Q: The target is a CYTH domain-containing protein from Mycobacteriaceae: MATEKPGTEVERKFLVEPRGLPTDVDRQAERKLVLKQGYLAVAADGSETRVRSTDDASFELTVKSAGDLVRGESTIPITREMFEALWPKSEGARIEKTRLRIPHGPHTIELDVYAGALDGLVVAEVEFTDEADAATFAVPEWFALDVTSDKAYKNKNLATKGRP

The starting minibinder is: MEELFEQLKRIKQYERVLKFLEKIKNNLGEEEKETKKIIEEVMEVIREGAEKEREKFIKKLKQ

Predicted structure:
Amino acid sequence: MATEKPGTEVERKFLVEPRGLPTDVDRQAERKLVLKQGYLAVAADGSETRVRSTDDASFELTVKSAGDLVRGESTIPITREMFEALWPKSEGARIEKTRLRIPHGPHTIELDVYAGALDGLVVAEVEFTDEADAATFAVPEWFALDVTSDKAYKNKNLATKGRP
Amino acid sequence: MEELFEQLKRIKQYERVLKFLEKIKNNLGEEEKETKKIIEEVMEVIREGAEKEREKFIKKLKQ
């Protein structure tokens, strides 16, 4: 199942030390998703084409443009057969992670626990309604470095270049 | 009726993404020849998917 995000969003991203994770984080989560994502093309202009499997049950293709002439993102559902035809083209540029969705006050924490080539990486993301909401967010003590502005932690860079 | 609507939605989604990919491909320079080839291969998979959906749609209209 593909879920489109709301329009313009403000997001913050934090590293999480595995030793700092609450011992009951699995119980706190309202959703658990196993994600496999593969980048088919990442062009010099910044555009990207990728596929994603969620729980080996639903599949989608995403195309993002760079900001020169056409700005946009399009995500569409695809069949398992289409995913299986495309997946081999992503060799060497893949993300495997488990995403936990954890309620936290008026917000939801998306906690990504990476696997495979990125094993040991844990990232928390939080979406906010606006910049004021983001600025007043009471950051949990188990969140570590704020990497919101660090492009090395964008998934396309993690997939193609590895952990910084 | 719901099935026909969902099939039309999928066909339109595929057509929209094909147009988007074509624009991206056409904006790439010759130095990105391999990337263009990969995008064309992705487009072909999507074209095949769209054709299968069109065939299902036409078949249901004949019922």
């Amino acid at each position: 199942m593909a879920t489109e995000k709301p329009g313009t969003e403000v997001e913050r991203k934090f590293l999480v030390e595995p030793r700092g994770l609450p011992t009951d984080v699995d119980r706190q989560a309202e959703r658990k998703l196993v994600l496999k994502q593969g980048y088919l093309a990442v062009a010099a202009d910044g555009s990207e084409t990728r596929v994603r499997s969620t729980d080996d049950a639903s599949f989608e293709l995403t195309v993002k443009s760079a900001g020169d002439l056409v700005r946009g993102e399009s995500t569409i559902p695809i069949t398992r057969e289409m995913f299986e035809a495309l997946w081999p083209k992503s060799e060497g540029a893949r993300i495997e992670k488990t995403r936990l969705r954890i309620p936290h006050g008026p917000h939801t924490i998306e906690l990504d626990v990476y696997a495979g080539a990125l094993d040991g990486l844990v990232v928390a993301e939080v979406e906010f309604t606006d910049e004021a909401d983001a600025a007043t967010f009471a950051v949990p003590e188990w969140f570590a470095l704020d990497v919101t502005s660090d492009k090395a932690y964008k998934n396309k860079n993690l997939a193609t270049k590895g952990r910084p | 009726m719901e099935e026909l609507f969902e099939q039309l939605k999928r066909i339109k989604q595929y057509e929209r993404v094909l147009k988007f990919l074509e624009k991206i491909k056409n904006n790439l320079g010759e130095e990105e020849k391999e990337t263009k080839k990969i995008i064309e291969e992705v487009m072909e998979v999507i074209r095949e998917g769209a054709e299968k959906e069109r065939e299902k749609f036409i078949k249901k209209l004949k019922q």

A: All structures and mutation effects here are computed predictions, not measurements.

Q: Categorise binder variant F20L+E32R+V42D: affinity-enhancing, affinity-reducing or affinity-neutral?

A: Strongly affinity-reducing, by prediction. In the starting design, F20 on helix 1 lies against the target around V63 and S74, loop residue E32 hydrogen-bonds to target A44's backbone, and V42 on helix 2 meets target L40 and L86. The variant has no reliable placement. Putting aspartate against leucines is plausibly costly, but no single mutation can be blamed.

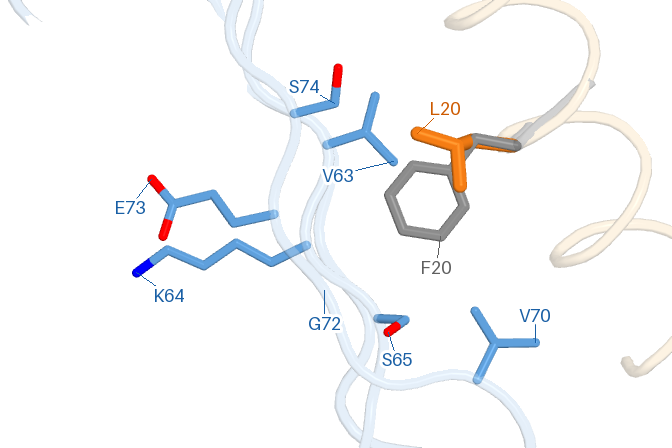
F20L near target V63, S65 and S74, with the variant overlaid on the earlier pose; old side chains are gray, new ones orange and target residues blue. Here and below, any dashes link polar atoms that lie close in one sampled model; only those that persist from model to model count as bonds in the text.

Q: Summarise the binding consequence of V45Y.

A: Much weaker predicted binding. V45 on helix 2 rests against the target's helical M82, A85 and L86. Tyrosine keeps A85 and L86 but loses M82, and the binder shifts, pulling its Y14 off target M82 and its F20 off target S74. The ring seems too bulky here.

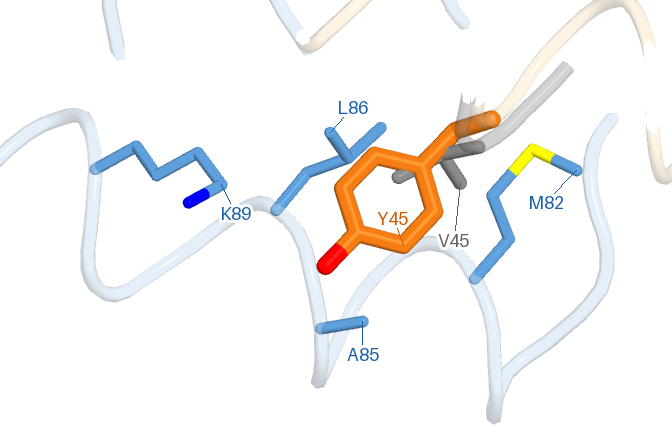
V45Y with target M82, A85, L86 and K89.

Q: Predict the direction in which F20R+L21N+K52H shifts affinity.

A: Neither direction; predicted affinity is about unchanged, and the starting design remains the incumbent. On helix 1, R20 forms a salt bridge with target E4 and hydrogen bonds to target S65 and S74. N21 retains leucine's contact with target V63 and hydrogen-bonds to target T49. On helix 2, H52 gives up lysine's salt bridge to target E81. Gains and losses may cancel.

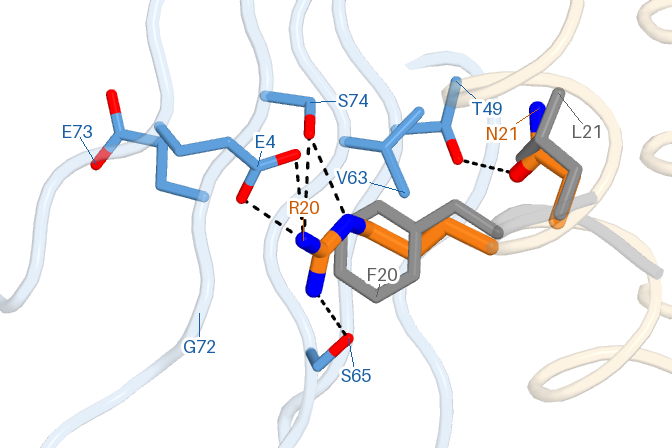
F20R and L21N with target residues including E4, T49, V63, S65 and S74.

Q: Give me a call on V17A: keep, cut or indifferent?

A: Cut; modelled binding worsens. Both valine and alanine at this helix 1 position touch I76 on a target strand. Alanine offers less hydrophobic surface, so it probably fills the space less well.

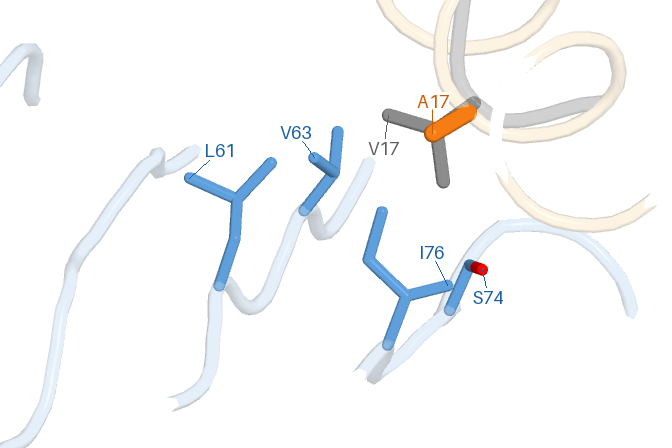
V17A with target L61, V63, S74 and I76.

Q: Is R16Y+E32F+V42Y a gain or a loss for binding?

A: A predicted loss, with the binder in a different pose. R16 on helix 1 only grazes target I76, whereas Y16 lies against target V63, G72 and S74 and hydrogen-bonds to target S65. However, F32 loses the hold on target A44, and Y42 leaves target L40 and L86 to brush the stretch around P77. The new contacts apparently fail to make up for the old ones.

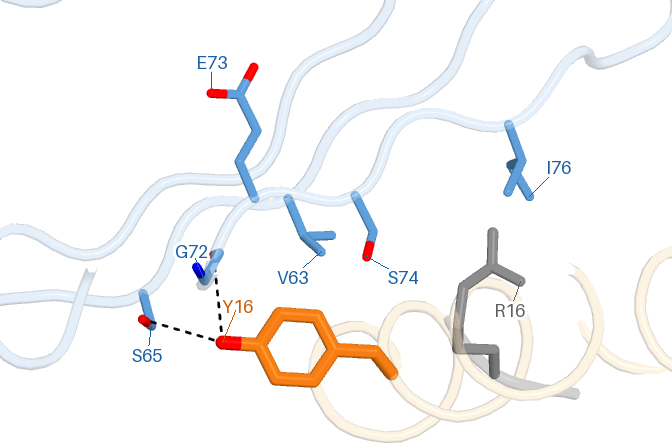
R16Y with target residues including V63, S65, G72 and S74.

Q: Is R16V+L28E+V45A likely to hurt the interaction?

A: Yes, severely, according to the prediction. V16 has no lasting target contact. In the loop, E28 keeps leucine's contact with target A43 and hydrogen-bonds to target A44's backbone, but brings a negative charge near target D45. A45 retains only target L86. Charge repulsion and lost packing could both contribute.

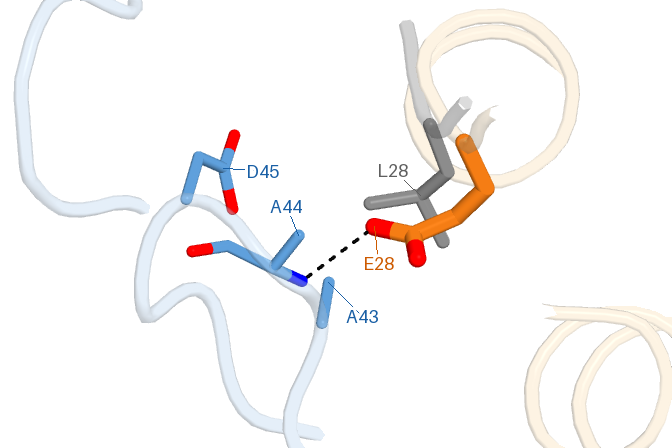
L28E with target A43, A44 and D45.

Q: How would you categorise E32M?

A: As sharply affinity-reducing in the model. Methionine touches target A43 in place of A44, and its side chain cannot reproduce glutamate's hydrogen bond to the A44 backbone. That bond likely anchors the binder's loop.

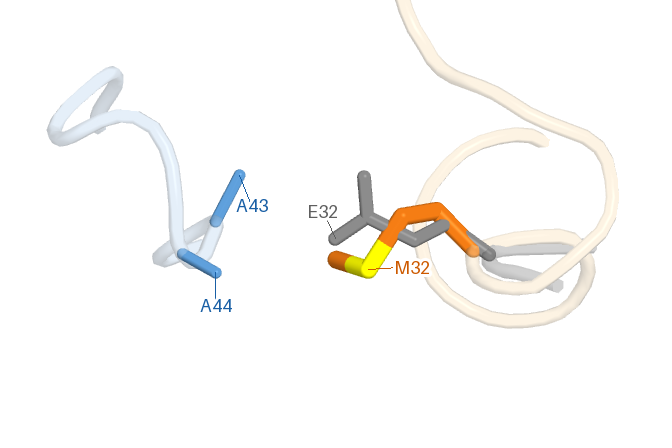
E32M with target A43 and A44.

Q: What is the binding consequence of V42G?

A: Greatly reduced predicted binding, with no dependable pose. Glycine removes the side chain that meets target L40 and L86, and its flexibility may also unsettle helix 2.

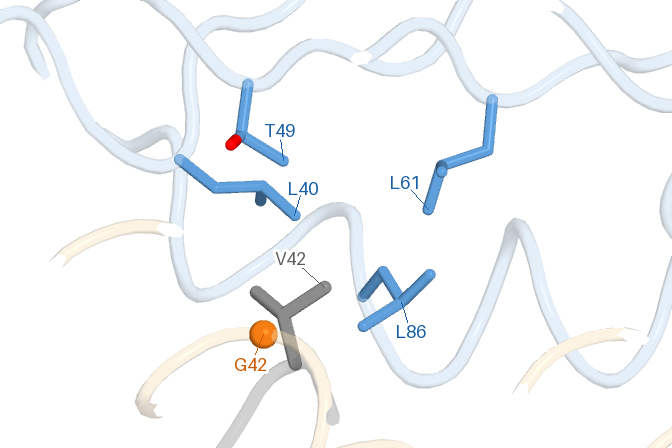
V42G with target L40, T49, L61 and L86.

Q: Which way does V45A alone move affinity?

A: Downward; predicted affinity drops steeply. Alanine reaches target L86 but loses M82 and A85. Since tyrosine also fares badly, the site seems to need a hydrophobic side chain near valine's size. This mutation could by itself explain the result for R16V+L28E+V45A.

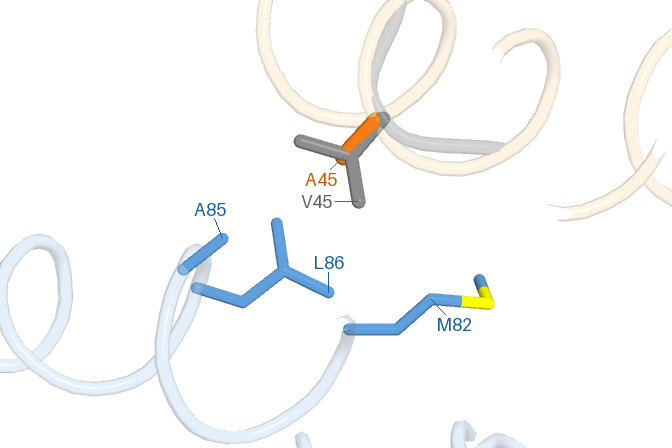
V45A with target M82, A85 and L86.

Q: Keep, cut or indifferent on Y14F+E32R+I38V?

A: Cut; computed binding is far worse. On helix 1, F14 keeps tyrosine's contact with target M82 but loses I76. R32 hydrogen-bonds to the backbone of target A66 instead of A44. On helix 2, V38 rests on target A41, where isoleucine only skims L40 and A41. Losing the loop anchor is a plausible cause, though it is not isolated here.

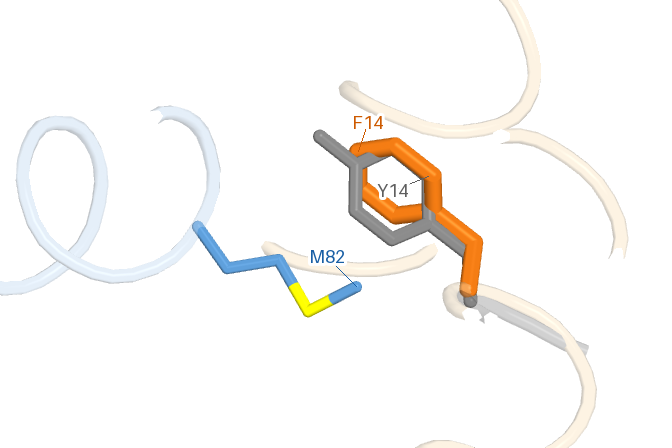
Y14F with target M82, the old binder overlaid on the new pose.

Q: Is E41D a gain or a loss?

A: A predicted gain, and this variant becomes the incumbent. E41 on helix 2 forms a salt bridge with target K89. Aspartate, one carbon shorter, preserves that bridge and also packs against the lysine, while binder I38 settles onto target L40. The shorter acid may let the helix sit more snugly.

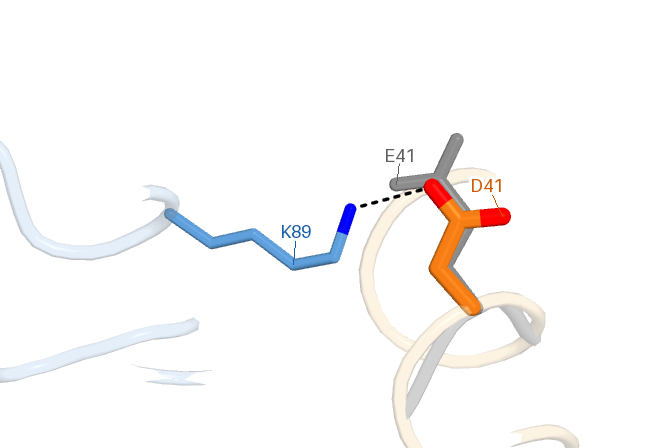
E41D with target K89.

Q: Would Y14V+D41Q+I46M harm the interaction?

A: Yes, the predicted harm is large. V14 loses target M82 and scarcely reaches I76. Neutral Q41 cannot form the salt bridge with target K89, and binder I38 comes off target L40. On helix 2, M46 adds target I78 and M82 to isoleucine's contact with L61, apparently too little to offset the losses.

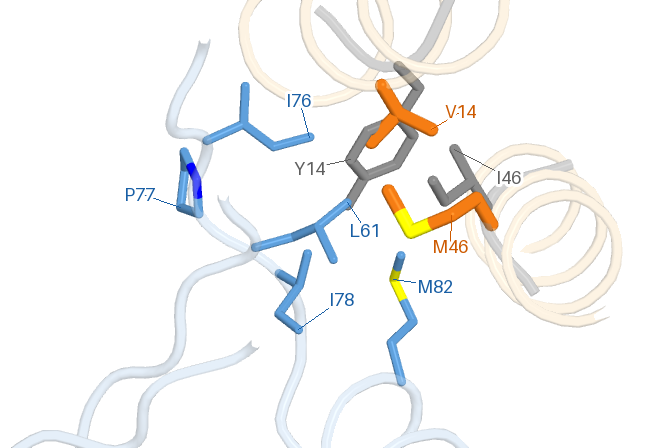
I46M and Y14V with target L61, I76, P77, I78 and M82.

Q: Which category fits R10L+F57Y+K62L?

A: Affinity-enhancing, by prediction; it is the new incumbent and carries E41D forward. R10 on helix 1 has no stable target contact, whereas leucine lies against target P77, and binder Y14 gains a hydrogen bond to that proline's backbone. Positions 57 and 62 on helix 2 make no lasting target contact before or after. Leucine suits proline's nonpolar ring, but the credit belongs to the set.

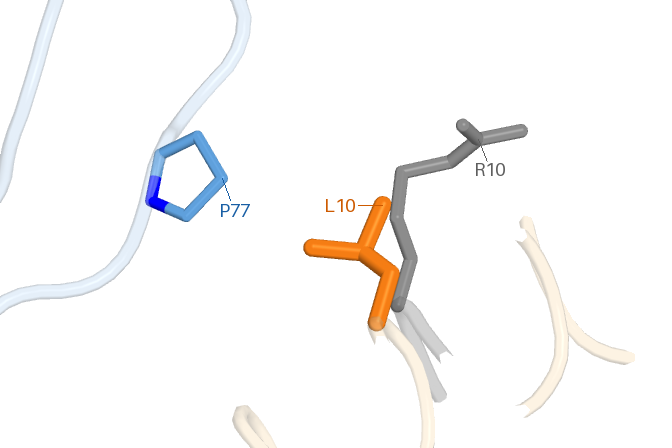
R10L with target P77.

Q: Sum up what I38M does to binding.

A: It reduces modelled binding. Methionine keeps isoleucine's contact with target L40 and also reaches target K89, so the contacts do not explain the decline. A more flexible side chain may cost more to hold in place.

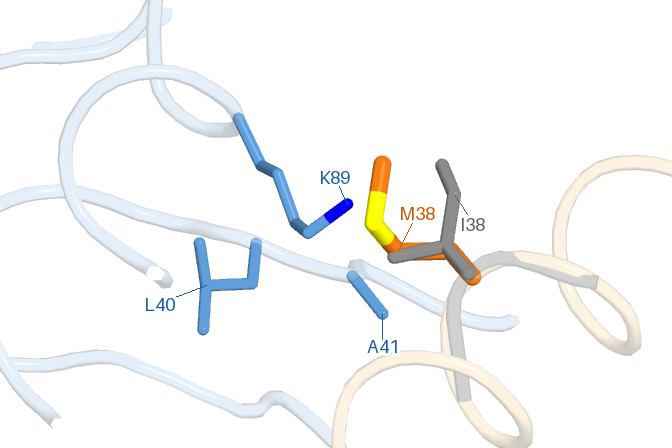
I38M with target L40, A41 and K89.

Q: In which direction does K59E shift affinity?

A: Neither; predicted affinity holds about level, and the incumbent stays. Neither lysine nor glutamate at this helix 2 position steadily contacts the target, which probably explains why reversing the charge matters little.

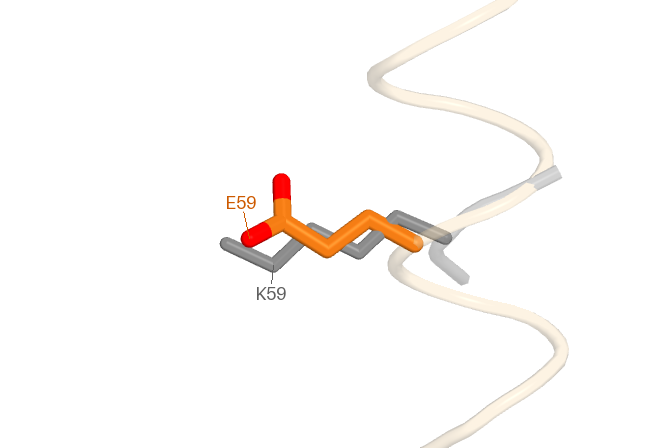
K59E, with no target residue close enough to draw.

Q: What is your call on L8K+F20E+I46L?

A: Cut; binding is predicted to worsen. Position 8 on helix 1 stays clear of the target. F20, which in the incumbent rests only on target S74, gives way to a glutamate that hydrogen-bonds to that serine. L46 loses target L61 and merely brushes I76, I78 and M82, perhaps because leucine branches differently from isoleucine.

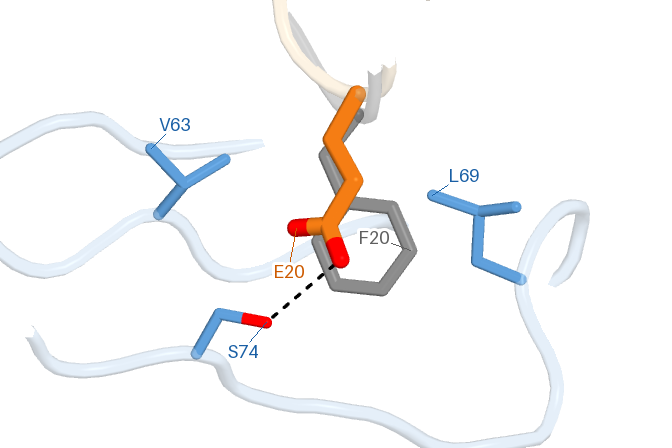
F20E with target V63, L69 and S74.

Q: Does E6K+F20E+K23F come out as a gain or a loss?

A: A wash in the prediction, so it is not carried forward. E20 again swaps packing on target S74 for a hydrogen bond, while helix 1 positions 6 and 23 have no steady target contact either way. F20E thus looks tolerable, which casts suspicion on I46L or L8K in the previous variant.

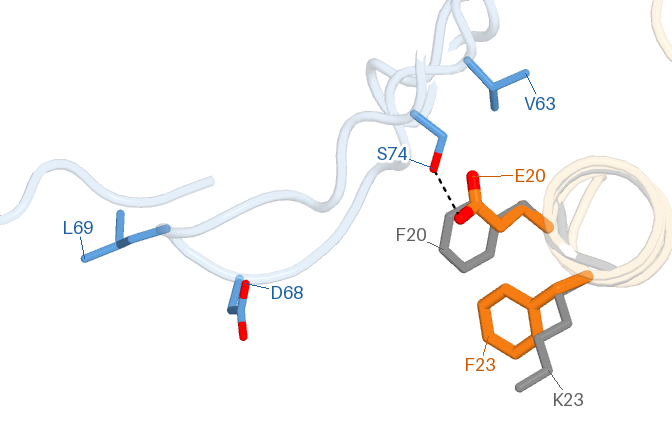
F20E and K23F with target V63, D68, L69 and S74.

Q: Is K9R likely to hurt binding?

A: No, predicted binding stays about the same, and the incumbent stands. K9 on helix 1 only grazes target M1. Arginine keeps the charge and drops that faint contact, which seemingly contributes little.

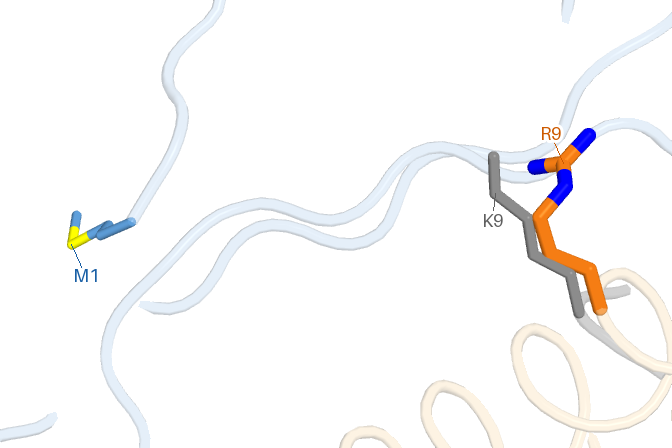
K9R with target M1.

Q: Which design is best overall?

A: The one carrying R10L+E41D+F57Y+K62L. It is predicted to bind far better than the starting design, with a confidently modelled interface: MEELFEQLKLIKQYERVLKFLEKIKNNLGEEEKETKKIIEDVMEVIREGAEKEREKYIKKLLQ

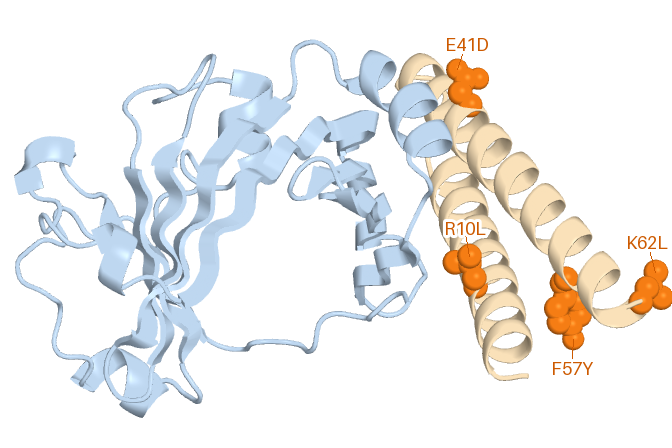
The final complex, with the target pale blue, the binder pale orange and side chains that differ from the start as orange spheres.

Q: What does this target want from a binder?

A: The predictions favor a well-fitted hydrophobic core. On binder helix 2, that means V42 against target L40 and L86, V45 against target M82 and L86, I38 on target L40 and I46 on target L61. On helix 1, Y14 and V17 cover target I76, with Y14 also reaching target M82 and the P77 backbone. Leucine at binder position 10 is part of a favorable set, though never tried alone.

They also favor polar anchors beside that core: glutamate at binder position 32 for target A44's backbone, and an acid at 41 for target K89, preferably aspartate. Binder positions 20 and 21 appear to accept polar side chains that find hydrogen-bond partners, and positions 9 and 59 tolerate the swaps tried.

The predictions argue against shrinking binder V17, V42 or V45, putting a bulky ring at 45, using methionine at 38, or giving up the hydrogen bond at 32. Extra contacts alone do not ensure better predicted binding; side-chain size and shape seem to matter more.